The starting design was a 118-residue nanobody, modeled against a largely helical patch of a HigA family addiction module antitoxin from Enterobacteriaceae.

The target's sequence: MTEVYTPPAHPGEALGYELFRRGLSQAEAARLLGISAGILGRIMRETAGIAPTVAHRLELAGVGKAAEWLAMQNAFDLWRASFLNYSDVQPFPPRDVPARDVDRSE

The starting nanobody: QVQLQESGGGLVQAGGSLRLSCAASGSTGSIRVMGWYRQAPGKEREFVAAITGRGKKKYADSVKGRFTISRDNAKNTVYLQMNSLKPEDTAVYYCAVLDLTEDSTIYWGQGTQVTVSS

The predicted pose of the binder on its target:
């Protein structure tokens, strides 16, 4: 099995393609989506993520499905988060711990 | 501003091949998508193929499997390899780029004629 080692793409790349294939400028697309051109531009430049409200607006405009946009964003966010430090995390106990055992030292 | 220079069009028999090129120059640092549209006589301009900055390739259904888009990032040049050409592929082919400037706009080339004779 061949492993593909590619970080997940930010959804802004897919959004750029969708504007390109429809012949839409950023300003035209922002107007049709009812969002600011600045917000749309940040998403396309990959400096902001797609919020759920924007994902719904895209679907209502006929551009993909909101869940798919959010899945792309989630995959990207998870990948980015994997570079943070989590050494403070401890596993949950595998089963319930009886309450009356809390008083034991050593 | 982005300037586009197209080349490679011409006359070819059905079943033949052509390779189109489009070089982008000027302020090219914010080009996100490059690709091709075409316009046949009496018809609206239609999407053919696109390639993103990360190399993801997309095609119109009518050309999938016959056309291949590619990009040379060092030269800011996009190519369209057109194989198994059909008379219905006859059109003016336009290079296009989506540039992510403040206003983000699509820049168009002047077009190059492709004629496929039966």
């Amino acid at each position: 099995m061949t492993e593909v080692y590619t970080p997940p793409a930010h959804p802004g790349e897919a959004l750029g393609y969708e504007l390109f294939r429809r012949g839409l400028s950023q300003a035209e697309a922002a107007r049709l989506l009812g969002i600011s051109a600045g917000i749309l531009g940040r998403i396309m430049r990959e400096t902001a993520g797609i919020a759920p409200t924007v994902a719904h607006r895209l679907e209502l405009a006929g551009v993909g499905k909101a869940a798919e946009w959010l899945a792309m964003q989630n995959a990207f966010d998870l990948w980015r988060a994997s570079f943070l430090n989590y050494s403070d995390v401890q596993p949950f106990p595998p089963r319930d711990v009886p309450a009356r055992d809390v008083d034991r030292s050593e | 501003q982005v300037q586009l220079q197209e080349s490679g069009g011409g006359l070819v028999q059905a079943g033949g091949s052509l390779r189109l090129s489009c070089a982008a120059s000027g302020s090219t640092g914010s080009i996100r998508v490059m690709g091709w549209y075409r316009q046949a006589p009496g018809k609206e301009r239609e999407f053919v193929a696109a390639i993103t900055g990360r190399g993801k390739k997309k095609y119109a259904d009518s050309v999938k499997g016959r056309f291949t888009i590619s990009r040379d990032n060092a030269k800011n040049t996009v190519y369209l390899q057109m194989n198994s050409l059909k008379p219905e592929d006859t059109a003016v082919y336009y290079c296009a780029v989506l540039d992510l400037t403040e206003d983000s706009t699509i820049y168009w080339g002047q077009g190059t004629q492709v004629t496929v004779s039966s």

Every structure and effect that follows came from computation, not from experiment. Residues are numbered sequentially along each chain, without an antibody scheme.

The nanobody sat around the target's Phe20, enclosing it with Val33, Tyr37, Phe47, Ala50 and Ala96, while Tyr37 also hydrogen-bonded to the nearby target backbone. On one flank, CDR2 met the target's Glu13 and Tyr17. On the other, CDR3 reached its Gly23, Gln26, Met44 and Arg45. Each step made substitutions in the best design so far, the incumbent.

The first step was Leu100→His/Ser104→Pro. In CDR3, Leu100 had rested on the target's Met44 and Arg45, and Ser104 had hydrogen-bonded to its Gln26 through both backbone and side chain. Per the model, the pair probably impaired recognition of the target severely. No reliable binding mode emerged. Proline lacks both a hydroxyl and an amide hydrogen, which may have broken the link to Gln26, though histidine could share the blame.

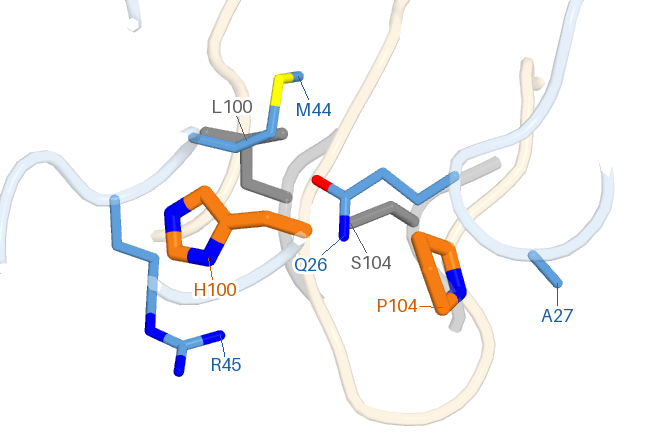
Leu100→His/Ser104→Pro is shown near Gln26, Met44 and Arg45, with old side chains gray, new ones orange and target residues blue. Only one of the repeated predictions is pictured each time, with dashes for its possible hydrogen bonds; the text goes by what most predictions agree on, which may be fewer bonds.

Next came Gly35→Ala/Leu98→Arg. Gly35 in CDR1 had grazed the target's Phe20, and Leu98 in CDR3 had lain against its Gly16. This binder was predicted to be far looser than the incumbent. It could not be placed with confidence, perhaps because added bulk and charge suited the close, nonpolar center poorly.

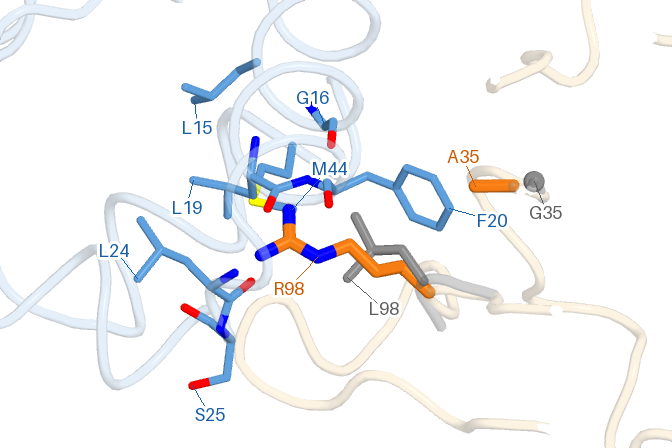
Gly35→Ala/Leu98→Arg is overlaid on the incumbent's pose, near target Gly16 and Phe20.

Ser104→Arg/Ile106→Met replaced the serine bonded to the target's Gln26 and a CDR3 isoleucine lying on its Gly23. The predicted hold on the target loosened. Met106 kept Gly23 and reached Phe20, but Arg104 only brushed the target from Ser25 to Ala27. The lost hydrogen bonds probably outweighed the added packing.

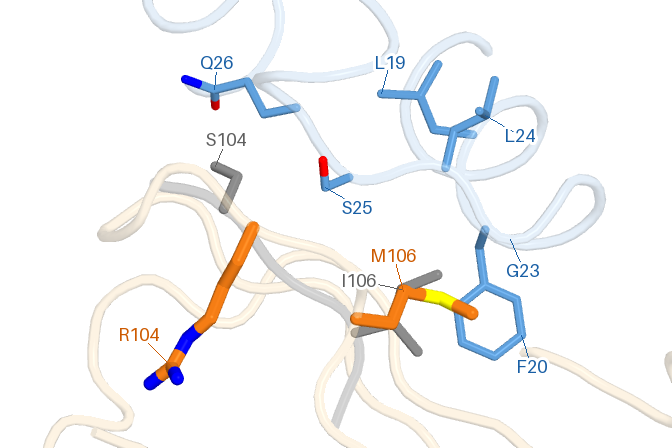
Ser104→Arg/Ile106→Met appears beside target Phe20, Gly23 and Gln26.

Arg32→Trp/Arg54→Lys changed two arginines that formed salt bridges with the target's Glu46. Arg32 in CDR1 had also bonded to the target's Met44 backbone, and Arg54 in CDR2 had paired with its Glu13. In this variant, computed binding was much weaker than in the incumbent. There was no dependable structure to explain why, although tryptophan may have been too bulky.

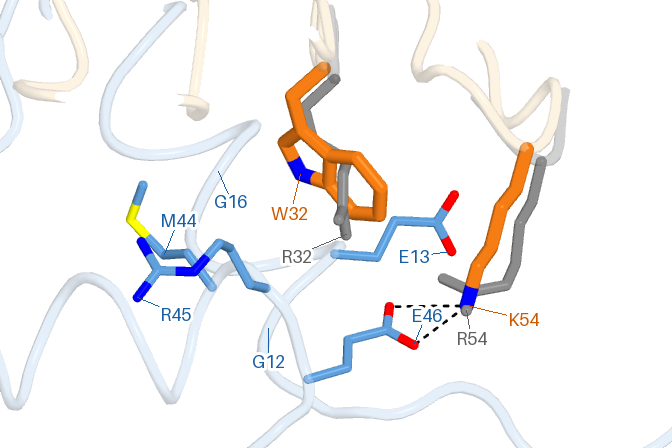
Arg32→Trp/Arg54→Lys is drawn with target Glu13, Met44 and Glu46.

Thr52→Val/Lys58→Phe lay within CDR2, where Thr52 had hydrogen-bonded to the target's Glu13 and Lys58 had leaned on its Tyr17. When the pair was modeled, the complex was stabilized, and this became the incumbent. Val52 still touched Glu13, without the hydrogen bond, and Phe58 lay against Tyr17. The binder's Arg54 traded its salt bridges for a hydrogen bond to the target's Pro7 backbone. An aromatic ring plausibly suited tyrosine better than lysine had, but neither substitution was tested alone.

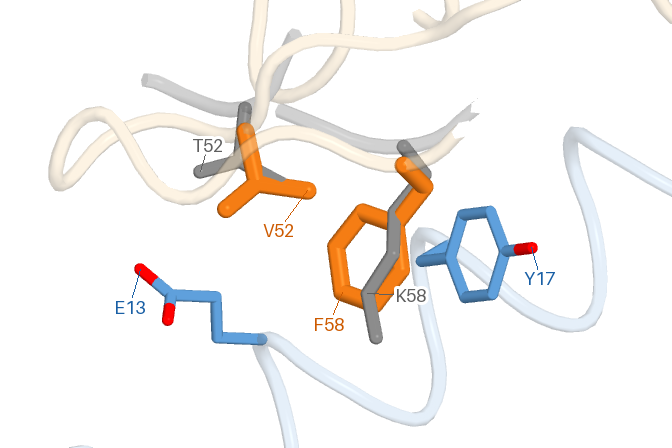
Thr52→Val/Lys58→Phe is shown with target Glu13 and Tyr17.

On that background came Arg32→Ile/Arg54→Ser. Arg32 still paired with the target's Glu46, while Arg54 touched its Pro7, Ala9 and Glu13. According to the model, recognition probably improved, and both substitutions were carried forward. Ile32 settled against the target's Met44, and Ser54 kept a backbone hydrogen bond to Glu13 while adding one from its hydroxyl. A nonpolar partner for methionine and a short donor for glutamate may have served better than long, flexible arginines.

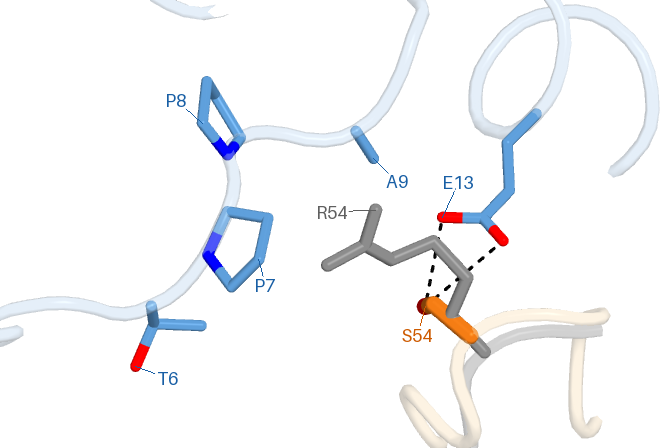
Arg54→Ser appears near target Pro7, Ala9 and Glu13.

Ile32→Phe/Ser104→Pro/Ile106→Val altered the contacts with the target's Met44, Gln26 and Gly23, respectively. The binder was expected to be much looser than the incumbent. Its placement was uncertain. Proline at 104 was again a suspect, but so were the larger ring at 32 and the shorter chain at 106.

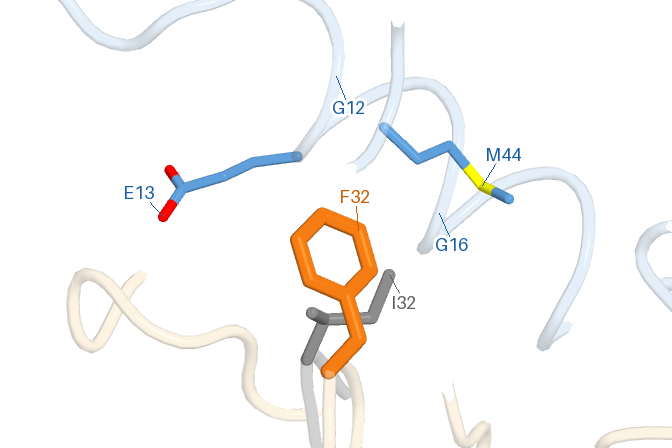
Ile32→Phe is drawn among target Gly12, Gly16 and Met44.

Phe58→Leu/Ser104→Ala/Ile106→Phe changed the residues facing the target's Tyr17, Gln26 and Gly23. With these, the modeled grip slackened. Leu58 still met Tyr17, Ala104 retained a backbone hydrogen bond to Gln26, and Phe106 spread across the target's Phe20, Gly23 and Leu24. Other CDR3 residues gained contacts too, so the contacts did not readily explain the loss.

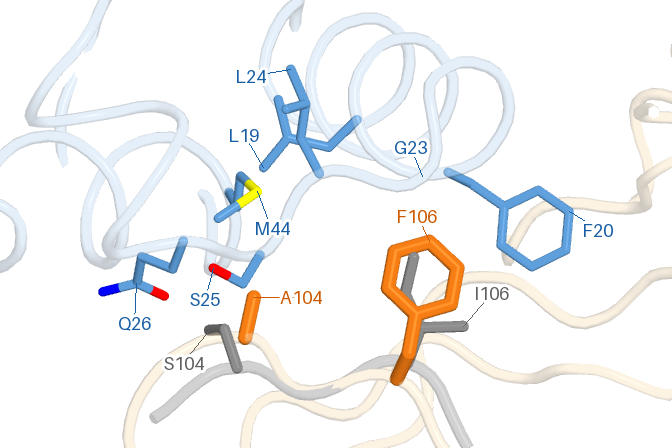
Ser104→Ala/Ile106→Phe is shown beside target Phe20, Gly23, Leu24 and Gln26.

Then came Thr101→Ser/Ser104→Gly/Thr105→Arg, all in CDR3. Neither threonine had touched the target steadily, whereas Ser104 held its Gln26. In this variant, predicted binding was stronger, and it took over as incumbent. Gly104 preserved the backbone-to-backbone hydrogen bond, Ser101 made no lasting contact, and Arg105 just skimmed the target's Ser25. The serine hydroxyl at 104 was therefore dispensable here. Glycine may have eased the loop's fit, though its contribution was not isolated.

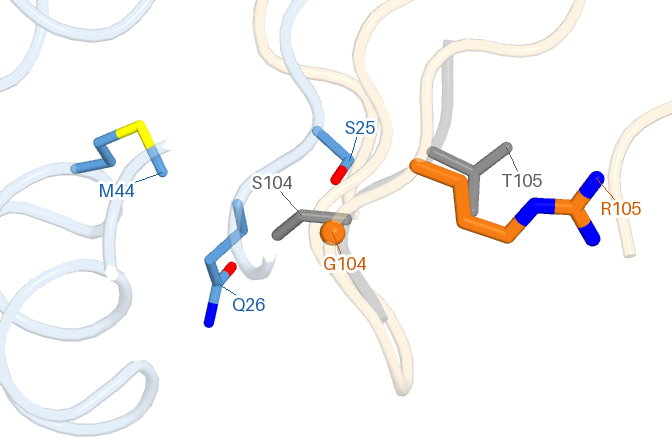
Ser104→Gly/Thr105→Arg appears with target Ser25 and Gln26.

Phe58→Tyr/Asp103→Ser replaced the ring on the target's Tyr17 and a CDR3 aspartate that lightly met its Gln26 and Ala27. The modeled complex was essentially unaffected, and the incumbent stayed. Tyr58 kept the Tyr17 contact and Ser103 remained peripheral, suggesting that either ring would serve and that the charge at 103 mattered little.

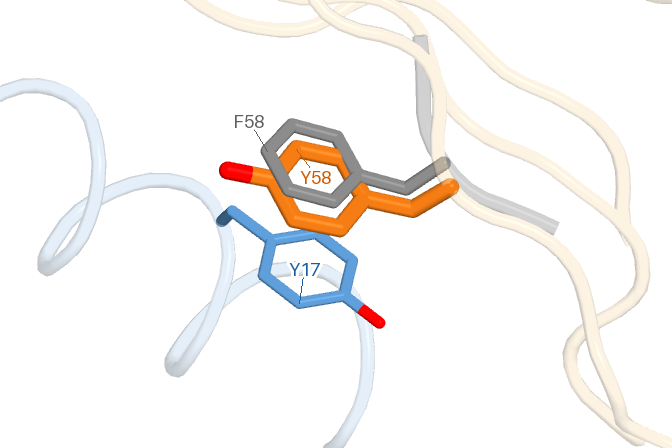
Phe58→Tyr is drawn against target Tyr17.

In Gly35→Arg/Gly53→Lys/Val97→Thr, the original residues had made only glancing contacts, Gly35 and Val97 with the target's Phe20, and Gly53 with its Glu13. Per the model, recognition probably suffered greatly. No convincing complex formed. A glancing contact need not mean spare room, and arginine at 35 may have crowded Phe20.

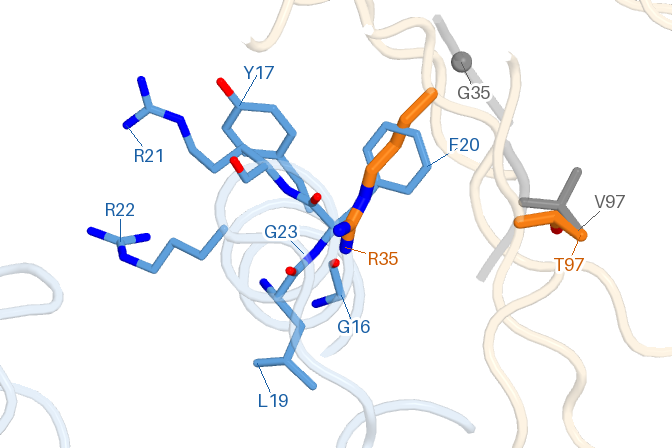
Gly35→Arg/Val97→Thr is overlaid on the incumbent's pose, around target Phe20.

Val33→Leu/Val52→Gln/Asp103→His followed. Val33 in CDR1 had fitted against the target's Gly16 and Phe20, Val52 against its Glu13, and Asp103 loosely beside its Gln26 and Ala27. The prediction was for a far looser binder. Leu33 exchanged Gly16 for the target's Tyr17, Gln52 gained a hydrogen bond to the Glu13 backbone, and His103 stayed marginal. The longer side chains at 33 and 52 may have disturbed a close fit against the helix.

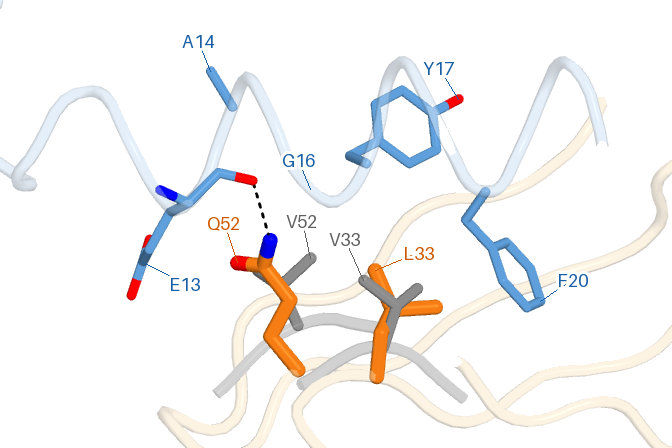
Val33→Leu/Val52→Gln is shown along target Glu13, Gly16, Tyr17 and Phe20.

Ile32→Trp/Phe58→Tyr/Gly104→Leu changed the partners of the target's Met44, Tyr17 and Gln26. The computed hold loosened sharply, leaving no trustworthy arrangement to inspect. Since tyrosine at 58 had seemed tolerable earlier, bulk at 32 or 104 was the likelier cause.

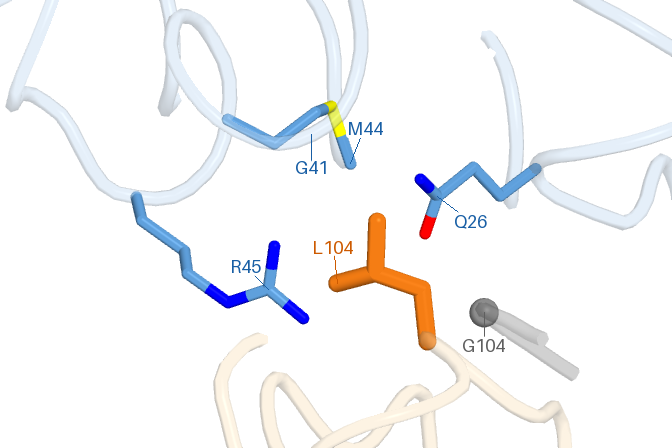
Gly104→Leu appears near target Gln26, Met44 and Arg45.

Ile32→Tyr/Ser54→Phe replaced the isoleucine on the target's Met44 and the serine bonded to its Glu13. In this variant, the predicted association was much weaker than in the incumbent. Tyr32 hydrogen-bonded to the target backbone at Gly12 and Met44, while Phe54 reached the target's Glu46 but kept only the backbone bond to Glu13. Despite further gains in CDR2, the binder's Tyr37, Ala50 and Leu98 lost their contacts with the target's Gly23, Tyr17 and Gly16, respectively. Large rings at the edge seemed to have shifted the center.

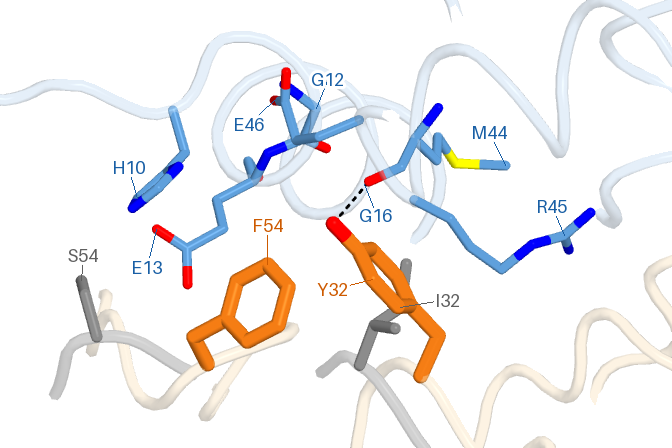
Ile32→Tyr/Ser54→Phe is drawn with target Gly12, Glu13, Met44 and Glu46.

With Ala50→Trp/Val52→Gln/Gly104→Ala, the substitutions fell on a CDR2 alanine tucked against the target's Tyr17 and Phe20, and on the partners of its Glu13 and Gln26. When they were modeled, the complex was strongly destabilized. It had no well-defined geometry. Tryptophan in an alanine's space was a plausible cause, although Gln52 had also appeared in an earlier poor variant.

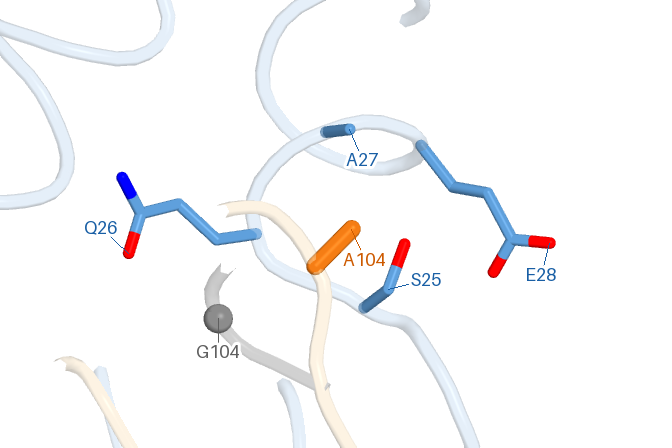
Gly104→Ala is overlaid on the incumbent's pose, beside target Ser25, Gln26 and Ala27.

Gly35→Asp/Leu98→Asp/Asp103→Gly changed the glycine bordering the target's Phe20, the leucine covering its Gly16, and the aspartate skirting its Gln26 and Ala27. By the model's account, recognition was probably badly impaired. The binder found no clear seat, possibly because carboxylates are costly to bury against a nonpolar surface.

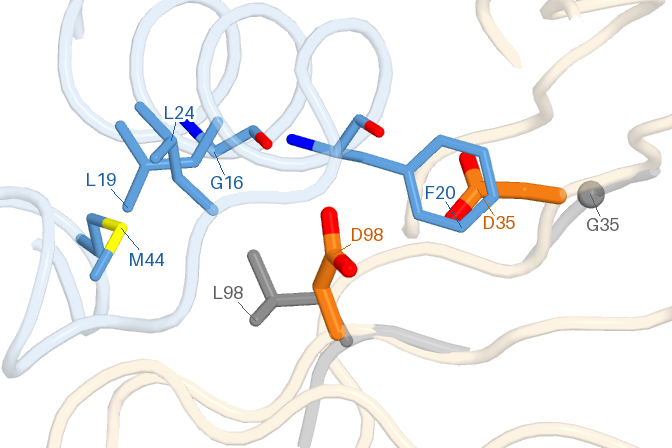
Gly35→Asp/Leu98→Asp is overlaid on the incumbent's pose, near target Gly16 and Phe20.

The best design overall thus carried Arg32→Ile/Thr52→Val/Arg54→Ser/Lys58→Phe/Thr101→Ser/Ser104→Gly/Thr105→Arg. It was predicted to bind far better than the start, with a confidently modeled interface.

Its sequence: QVQLQESGGGLVQAGGSLRLSCAASGSTGSIIVMGWYRQAPGKEREFVAAIVGSGKKFYADSVKGRFTISRDNAKNTVYLQMNSLKPEDTAVYYCAVLDLSEDGRIYWGQGTQVTVSS

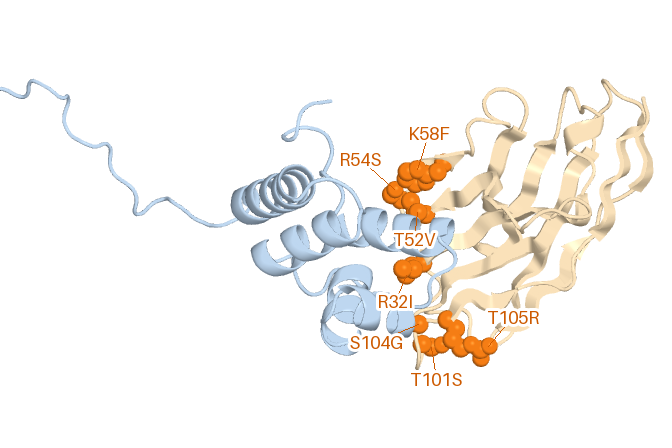
The whole final complex is shown with the target pale blue, the binder pale orange and the side chains that differ from the start as orange spheres.

So what did this target want from a binder? The predictions favored an undisturbed pocket around its Phe20, built from the binder's aromatic Tyr37 and Phe47 and small Val33, Ala50 and Ala96, with Gly35 alongside and Tyr37 bonding to the target backbone. Around that pocket, the best design kept nonpolar Leu98 on the target's Gly16, Leu100 on its Met44 and Arg45, and Ile106 on its Gly23 and Leu24.

At the edges, the predictions favored a medium aliphatic side chain at binder position 32 for the target's Met44, compact valine and serine at 52 and 54 for its Glu13, an aromatic ring at 58 for its Tyr17, and glycine at 104 for backbone pairing with its Gln26. They disfavored variants with aromatics at 32, larger residues at 33, 35 or 50, glutamine at 52, charge at 98, and proline or bulk at 104. Because substitutions always came in groups, each preference remained an inference, but in these models a close fit served better than simply adding contacts.